# Side-chain replacements in a minibinder directed at a Dabb family protein

The target is a Dabb family protein from Oscillospiraceae, and the sequence studied may represent one domain of it. The binding site is a mostly helical surface, bordered by strand and loop residues, that mixes charged and nonpolar side chains. The binder is a helical minibinder of 83 residues. All structures and binding effects described here are inferred by computation, and none is measured.

Target sequence: MIRHIVMWKLTDEAKNSNLQGFVADLQSKFKALIGLVDGLMEIELGLTYEASDYPLVLCCKFTSKEALEGYQVHPAHLAIKDCIKKNTSARIAADYEA

Starting binder sequence: SQNLSPEERRLLKFGIRIASKALKDFSEEEKKRLEREIIERYGRFVIKEARRIMREAKSEEDFTRRFGEYIAPVMRALYDRYQ

The two are predicted to dock like this:
Amino acid sequence: MIRHIVMWKLTDEAKNSNLQGFVADLQSKFKALIGLVDGLMEIELGLTYEASDYPLVLCCKFTSKEALEGYQVHPAHLAIKDCIKKNTSARIAADYEA
Amino acid sequence: SQNLSPEERRLLKFGIRIASKALKDFSEEEKKRLEREIIERYGRFVIKEARRIMREAKSEEDFTRRFGEYIAPVMRALYDRYQ
């Protein structure tokens, strides 16, 4: 199993305009990837409940490294990534076997 | 990381050439690195999507446009390494 964890800083604009709606929309879009992306088992997006420099968090579980590779270039994921890029100012990530 | 046919490699290079016209902020060295990475590591996934686009396209021109529109964000995503 492969864990894919991503955390972002949000732009001031994203924090100050309908943040709840933005996150809910992204949560729905990421959840819809289940069944579309081969080997994507679990995917969750959330906001930290306490203050953080990186408050937007994505947690994914993949069956294999190959499944993660397919996700990275999957058109449905790429569409979501564009929206995230417009609303974020920094990204950190970790991929590990578990 | 998969064996691609010569035709499949030619199709990938074609798509990358189309998409590269839209990626003016990338250097030629960066475009060459991304081309190699796509062909060697992501090629089977990109070809799978190319075949889907081919089945849905209404013309050769429509296929070319859609394929470039898919490859450009692939190249940007791999360049940014944001996943």

In the starting model, Tyr42 and Phe45 of binder helix 3 lie against target Glu69 and Val73, while Glu49 meets target Pro75. From binder helix 4, Tyr70, Val74, Ala77 and Asp80 contact the target between Val73 and Lys85. Each mutant is compared with the parent, meaning the best design so far, and all replacements are made in the binder.

## 1. R41M/K48I/R76E

Carrying R41M/K48I/R76E, the binder is predicted to attach to the target about as firmly as the parent. Binder Arg41 and Lys48 form salt bridges with target Glu69 and Asp38, respectively; Met41 only grazes Glu69, and Ile48 has no persistent partner. Glu76 removes a positive charge from beside target Lys85 but scarcely reaches that residue. Either the bridges contribute little or the relief of repulsion offsets their loss. The starting design remains the parent.

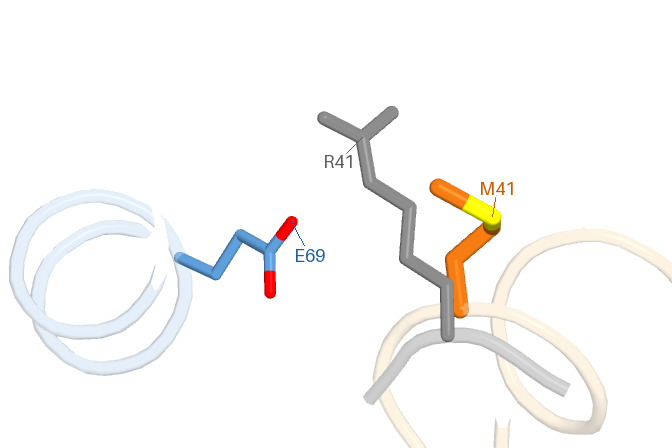
R41M beside target Glu69, with the old side chain in gray, the new one in orange and target residues in blue. Dashes in these pictures mark polar contacts in a single prediction; the discussion ignores those that don't recur across predictions.

## 2. Y70V/V74M/Q83H

The Y70V/V74M/Q83H mutant looks like a large step backward in predicted binding. In the parent, binder Tyr70 hydrogen-bonds to the backbone of target Val73 and rests against Pro75 and Leu78, binder Val74 touches Val73, and binder Gln83 has no lasting contact. The mutant cannot be placed reliably on the target. Valine lacks both the reach and the hydroxyl of tyrosine, a plausible cause, although the longer Met74 may also interfere.

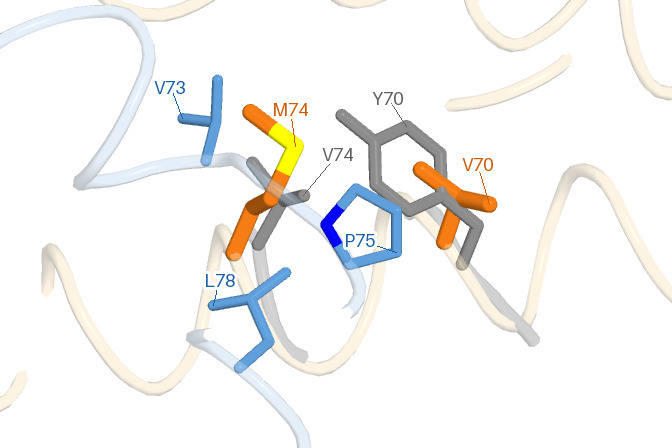
Y70V and V74M, laid onto the parent's pose, with target Val73, Pro75 and Leu78.

## 3. Y70F/V74Y/R81P

As for Y70F/V74Y/R81P, the binder is expected to bind far worse, and no dependable arrangement of the complex emerges. Phe70 keeps the ring but cannot make the side-chain hydrogen bond to target Val73. Tyr74 adds bulk where valine met that same residue. Binder Arg81 only brushes target Arg91, but a proline in its place could distort helix 4. Any of these effects could be responsible.

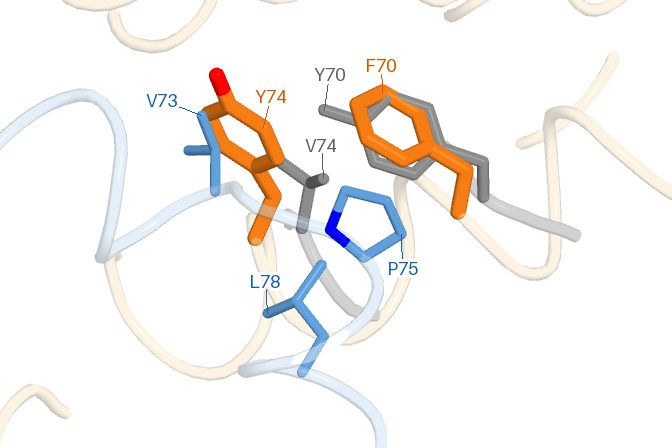
V74Y and Y70F, superimposed on the parent's pose, near target Val73, Pro75 and Leu78.

## 4. K48G/Y70W/Q83M

For binding to the target, K48G/Y70W/Q83M is predicted to be very harmful. The model again fails to settle on a binding position. Tryptophan can donate a hydrogen bond, but its larger ring puts the donor elsewhere and may fit poorly beside target Val73, Pro75 and Leu78. Gly48 gives up the bridge to target Asp38 and may loosen helix 3, while Met83 replaces a residue without steady contacts.

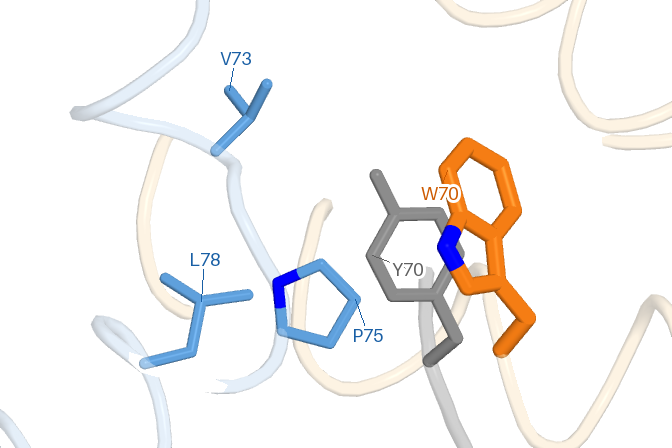
Y70W with target Val73, Pro75 and Leu78.

## 5. P73A

When introduced into this binder, P73A improves predicted binding. Binder Pro73 hardly reaches target Leu78, whereas Ala73 packs against it. Alanine also restores the backbone amide hydrogen that proline lacks, so a more regular helix 4 may seat its small methyl group better against the leucine.

This mutant becomes the parent. In its model, binder Arg44 and Phe45 also engage target Glu66, and binder Arg81 lies against target Gln72.

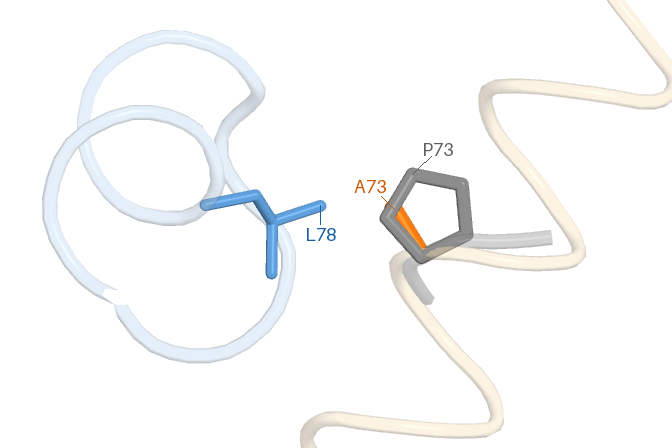
P73A next to target Leu78.

## 6. E35K/I39F/T64A

Carrying E35K/I39F/T64A, the binder is expected to hold the target with much the same firmness. Positions 35 and 39 lie in binder helix 2 and position 64 in helix 4, and none makes steady contact with the target before or after replacement. Binder Arg41 stops packing against target Glu69, at no evident cost. The parent is retained.

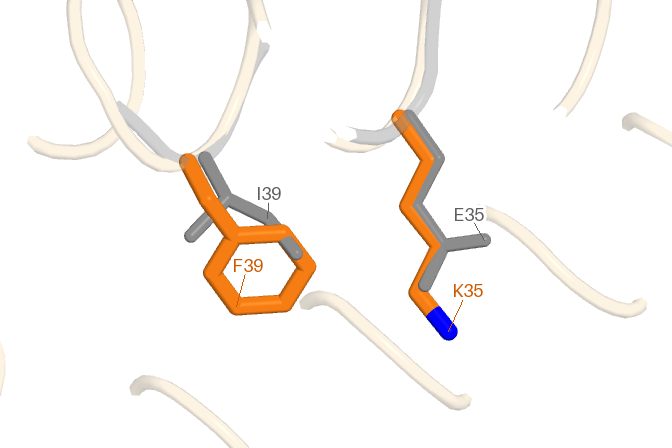
E35K and I39F, with no target residue close enough to be drawn.

## 7. I39F

The I39F mutant looks essentially equivalent to the parent in predicted binding and is not carried forward. Neither isoleucine nor phenylalanine engages the target here. Elsewhere, binder Arg41, Ala73 and Arg81 lose their packing on target Glu69, Leu78 and Gln72, respectively. These contacts appear individually modest, which suggests that the benefit of P73A involves more than touching Leu78.

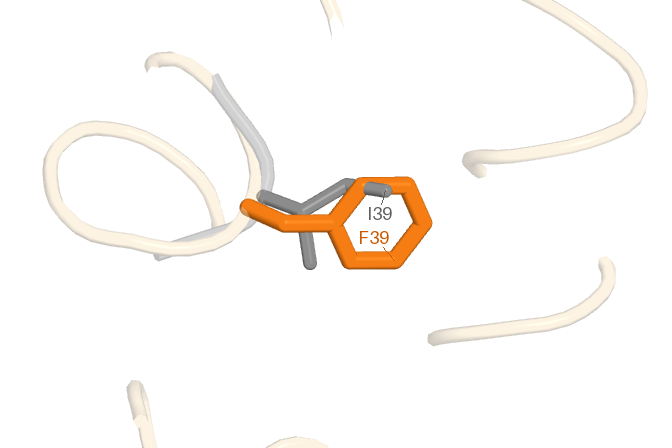
I39F, with no target residue near enough to show.

## 8. R41N/F45V/A77Q

As for R41N/F45V/A77Q, the binder ends up with far worse predicted binding. Asn41 loses hold of target Glu69. Binder Phe45 spans target Glu66, Glu69, Gly70 and Val73, whereas the smaller Val45 retains only Gly70 and Val73. Gln77 adds hydrogen bonds to target Gln72 and Lys81 and packs on Leu78, and binder Asp80 gains a bridge to Lys81, but binder Ala73 leaves Leu78.

The new polar contacts do not rescue the mutant. Loss of the broad aromatic surface is a reasonable explanation, though it is not tested alone.

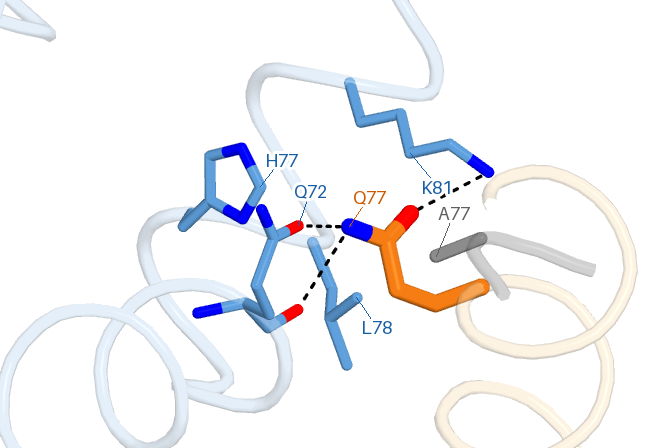
A77Q among target Gln72, His77, Leu78 and Lys81.

## 9. D80W

For binding to the target, D80W is predicted to be largely inconsequential. Binder Asp80 packs against target Lys85 and forms a salt bridge with it. Trp80 surrenders the bridge but spreads over target Trp8, Lys81, Lys85 and Arg91, whose ring and long side chains offer surface for an indole. The extra packing apparently balances the lost charge pair, and the parent keeps its aspartate.

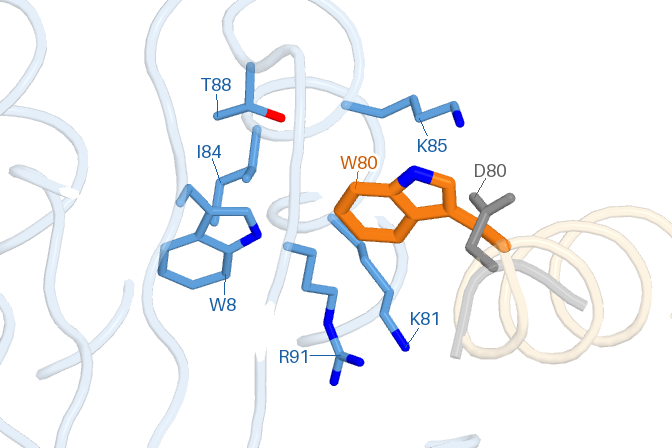
D80W with target Trp8, Lys81, Ile84, Lys85, Thr88 and Arg91.

## 10. F45Y/E49Y/Y70L

When introduced together, F45Y/E49Y/Y70L severely impair predicted binding. Tyr45 gains a hydrogen bond to target Glu69 but no longer touches Glu66. Tyr49 bonds to the backbone of target Gly70 and extends its packing from Pro75 to Val73 and His74. Leu70, however, keeps only target Pro75, losing Leu78 and the backbone bond to Val73. Binder Arg41 and Arg81 also lose packing. The gains on helix 3 seem unable to make up for Tyr70, although they may carry costs of their own.

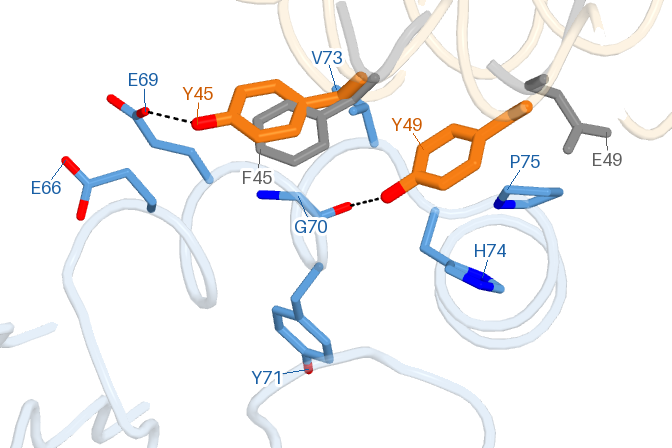
F45Y and E49Y along target Glu66, Glu69, Gly70, Tyr71, Val73, His74 and Pro75.

## 11. R44K

Carrying R44K, the binder is predicted to attach about as firmly as before. Binder Arg44 forms a salt bridge with target Glu66, whereas the shorter Lys44 keeps the charge without a steady contact. This bridge therefore appears dispensable, perhaps because water competes well for charged groups at the edge of an interface. The parent stands.

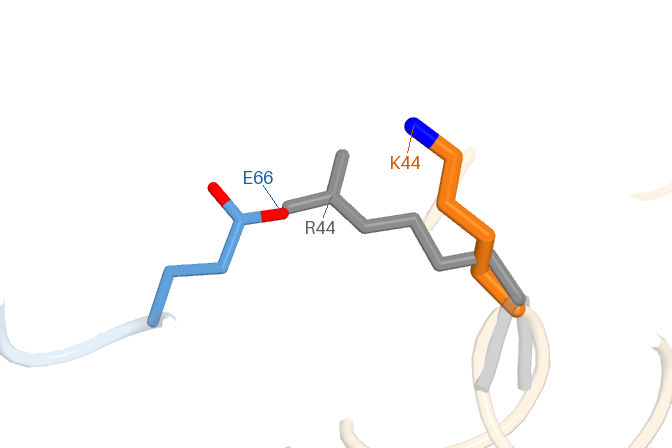
R44K near target Glu66.

## 12. A77K

The A77K mutant looks like a step backward in predicted binding. Binder Ala77 simply rests against target Lys81. Lys77 keeps that contact, packs on target Gln72 and Leu78 and hydrogen-bonds to Gln72, but it brings a positive charge close to target Arg91. Binder Ala73 and Arg81 meanwhile lose their packing on Leu78 and Gln72. Crowding and repulsion probably outweigh the added contacts.

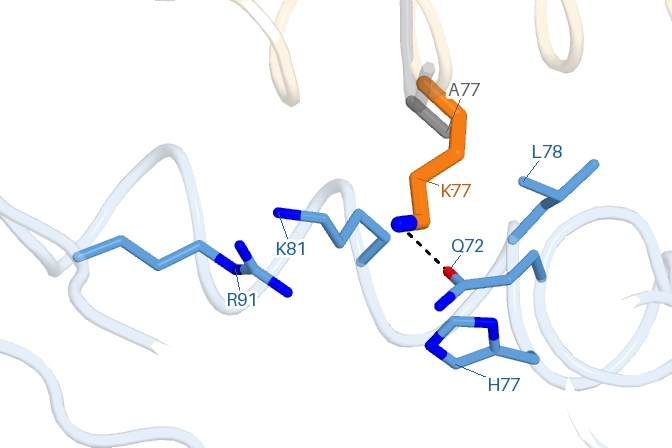
A77K amid target Gln72, His77, Leu78, Lys81 and Arg91.

## 13. R41Y/R44L/E49Q

As for R41Y/R44L/E49Q, the binder is expected to bind much worse. Tyr41 and Leu44 abolish the salt bridges to target Glu69 and Glu66, while Gln49 preserves packing on target Pro75. Binder Phe45 loses target Glu69 and picks up His74. Each bridge has been lost before with little effect, so removing both positive charges from this acidic patch, or shifting Phe45, may be what matters.

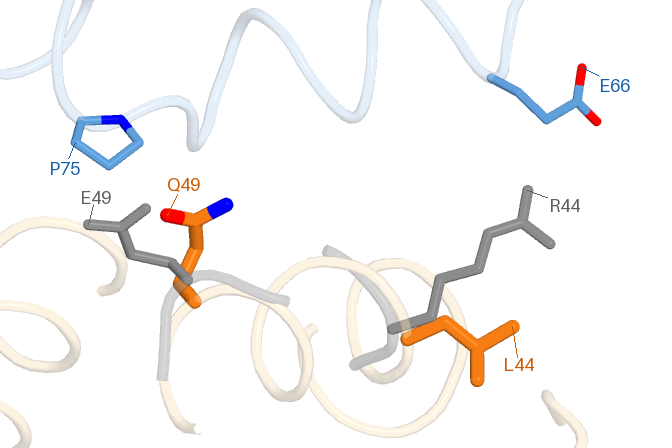
E49Q and R44L with target Glu66 and Pro75.

## 14. R41K/Y70I/A77Q

For binding to the target, R41K/Y70I/A77Q is predicted to be strongly detrimental, and the resulting complex is too uncertain to assign contacts. Lys41 conserves the charge that faces target Glu69. Ile70 cannot reproduce the tyrosine's hydrogen bond to target Val73, and Gln77 enlarges a residue lying against target Lys81. Either of the latter two replacements could account for the decline.

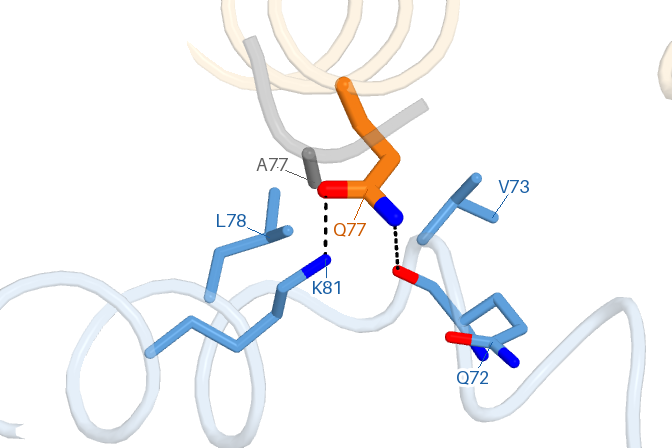
A77Q with target Gln72, Val73, Leu78 and Lys81.

## 15. Y70F

When introduced alone, Y70F greatly impairs predicted binding and leaves no reliable binding position. The replacement removes only the hydroxyl group, keeping a ring that could in principle still cover target Pro75 and Leu78. This points to the hydrogen bond with the backbone of target Val73 as an anchor. Its loss may also explain much of the decline in earlier mutants lacking Tyr70.

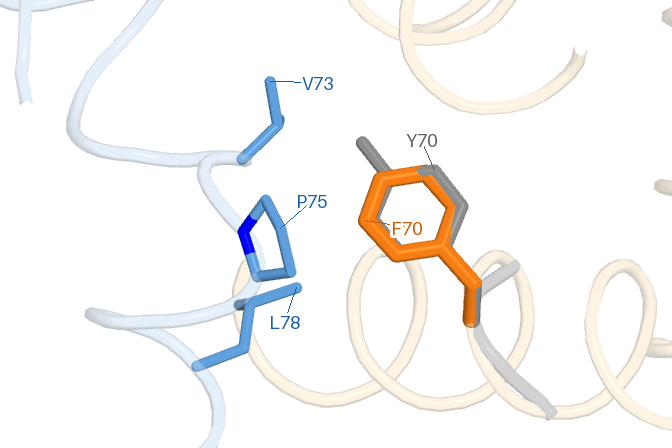
Y70F, laid onto the parent's pose, beside target Val73, Pro75 and Leu78.

## 16. Y70Q

Carrying Y70Q, the binder is predicted to attach far less firmly, again without a well-defined complex. Glutamine can form hydrogen bonds, but it is shorter and more flexible than tyrosine and offers no ring to target Pro75 and Leu78. The site seems to require both the aromatic surface and a polar group held precisely at the backbone of target Val73.

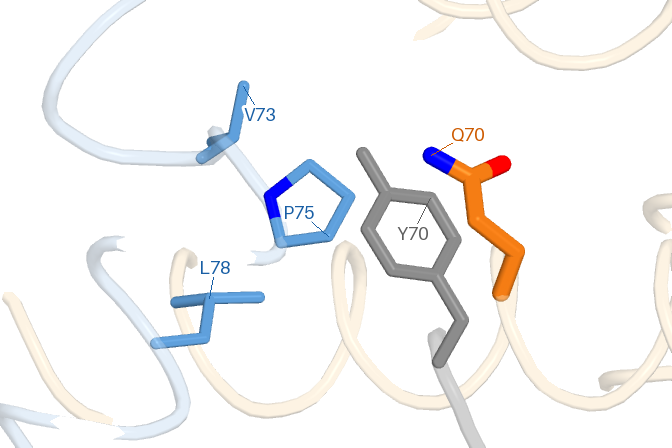
Y70Q facing target Val73, Pro75 and Leu78.

## 17. R41D/E49L/A77P

The R41D/E49L/A77P mutant looks like a major setback for predicted binding, and its placement on the target is unresolved. Asp41 puts a negative charge where arginine paired with target Glu69. Leu49 changes the residue resting on target Pro75, and Pro77 may bend binder helix 4 where it meets target Lys81. Repulsion and helix distortion are both plausible, but they cannot be separated here.

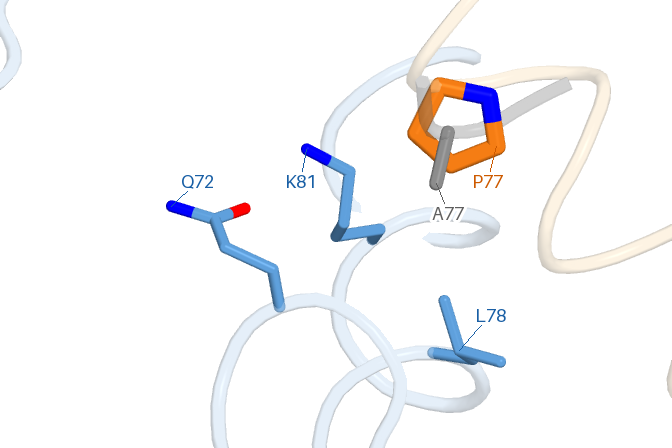
A77P, superimposed on the parent's pose, with target Gln72, Leu78 and Lys81.

## 18. R41H/F45S/Y70L

As for R41H/F45S/Y70L, the binder ends up binding far worse in the prediction, which yields no trustworthy complex. His41 is a poor substitute for arginine's charge at target Glu69. Ser45 removes the ring that covers the target from Glu66 to Val73, and Leu70 lacks the hydroxyl that reaches the Val73 backbone. Losing Tyr70 could suffice, so the part played by Ser45 remains uncertain.

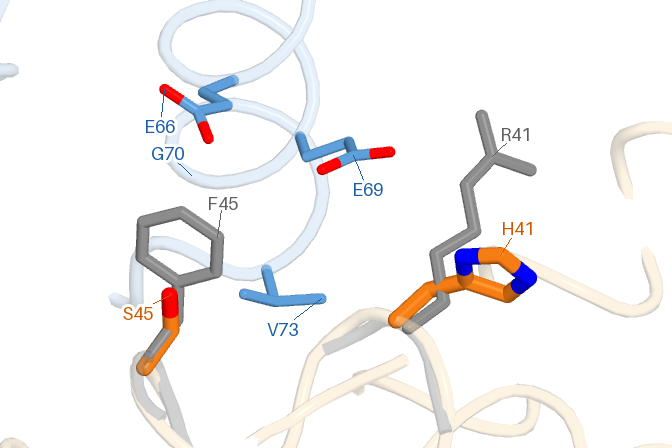
F45S and R41H, laid onto the parent's pose, with target Glu66, Glu69, Gly70 and Val73.

## 19. A22R/I39F/E40G

For binding to the target, A22R/I39F/E40G is predicted to be beneficial, and this mutant becomes the parent. None of these positions contacts the target steadily, before or after, so direct contacts do not explain the gain. I39F alone has little effect, which implicates A22R, E40G or the combination. Arg22 in binder helix 1 might stabilize the fold, or Gly40 might ease the loop leading into helix 3, but both ideas are conjecture.

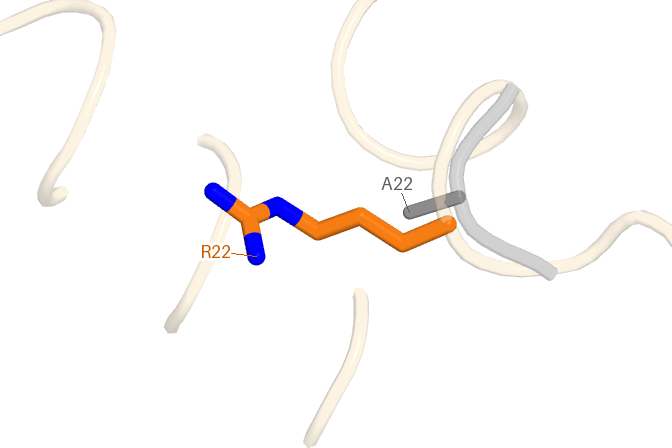
A22R, with no target residue close enough to be drawn.

## The resulting design

The best design overall carries A22R/I39F/E40G/P73A. Its predicted binding is far better than that of the starting design, and its interface is modelled with confidence.

Final binder sequence: SQNLSPEERRLLKFGIRIASKRLKDFSEEEKKRLEREIFGRYGRFVIKEARRIMREAKSEEDFTRRFGEYIAAVMRALYDRYQ

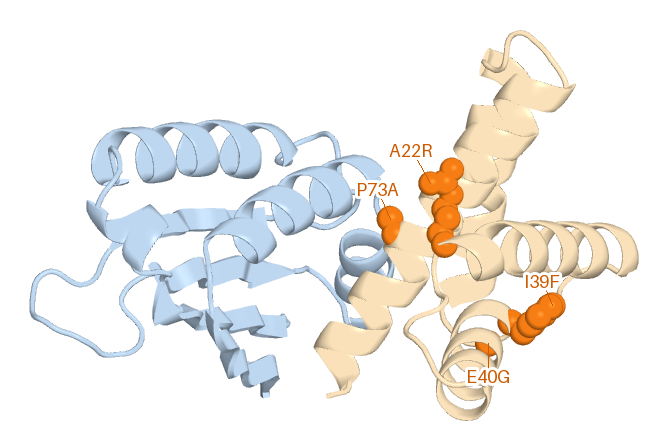
The whole final complex, with the target in pale blue, the binder in pale orange and side chains that differ from the start as orange spheres.

## What the target asks of a binder

The predictions favor an interface centered on target Val73, Pro75 and Leu78. The clearest requirement is binder Tyr70, which combines ring packing with a hydrogen bond to the Val73 backbone; every mutant that replaces it fares far worse. Binder Tyr42, Phe45, Val46 and Val74 also gather around Val73, and Glu49 rests on Pro75. Keeping a broad ring at position 45 and a compact nonpolar residue at 74 is prudent, although neither is tested in isolation.

Along binder helix 4, the predictions favor alanines at 73 and 77, facing target Leu78 and Lys81. Position 80 accepts either aspartate, paired with target Lys85, or tryptophan, while Arg81 bridges to target Asp95 in the final model. Individual salt bridges appear negotiable, but some positive charge opposite target Glu66 and Glu69 seems worth keeping.

The models argue against replacing Tyr70, placing lysine at binder position 77 and, more tentatively, putting proline anywhere along the contacting stretch of helix 4. Additional contacts do not by themselves improve predicted binding, whereas replacements away from the interface can.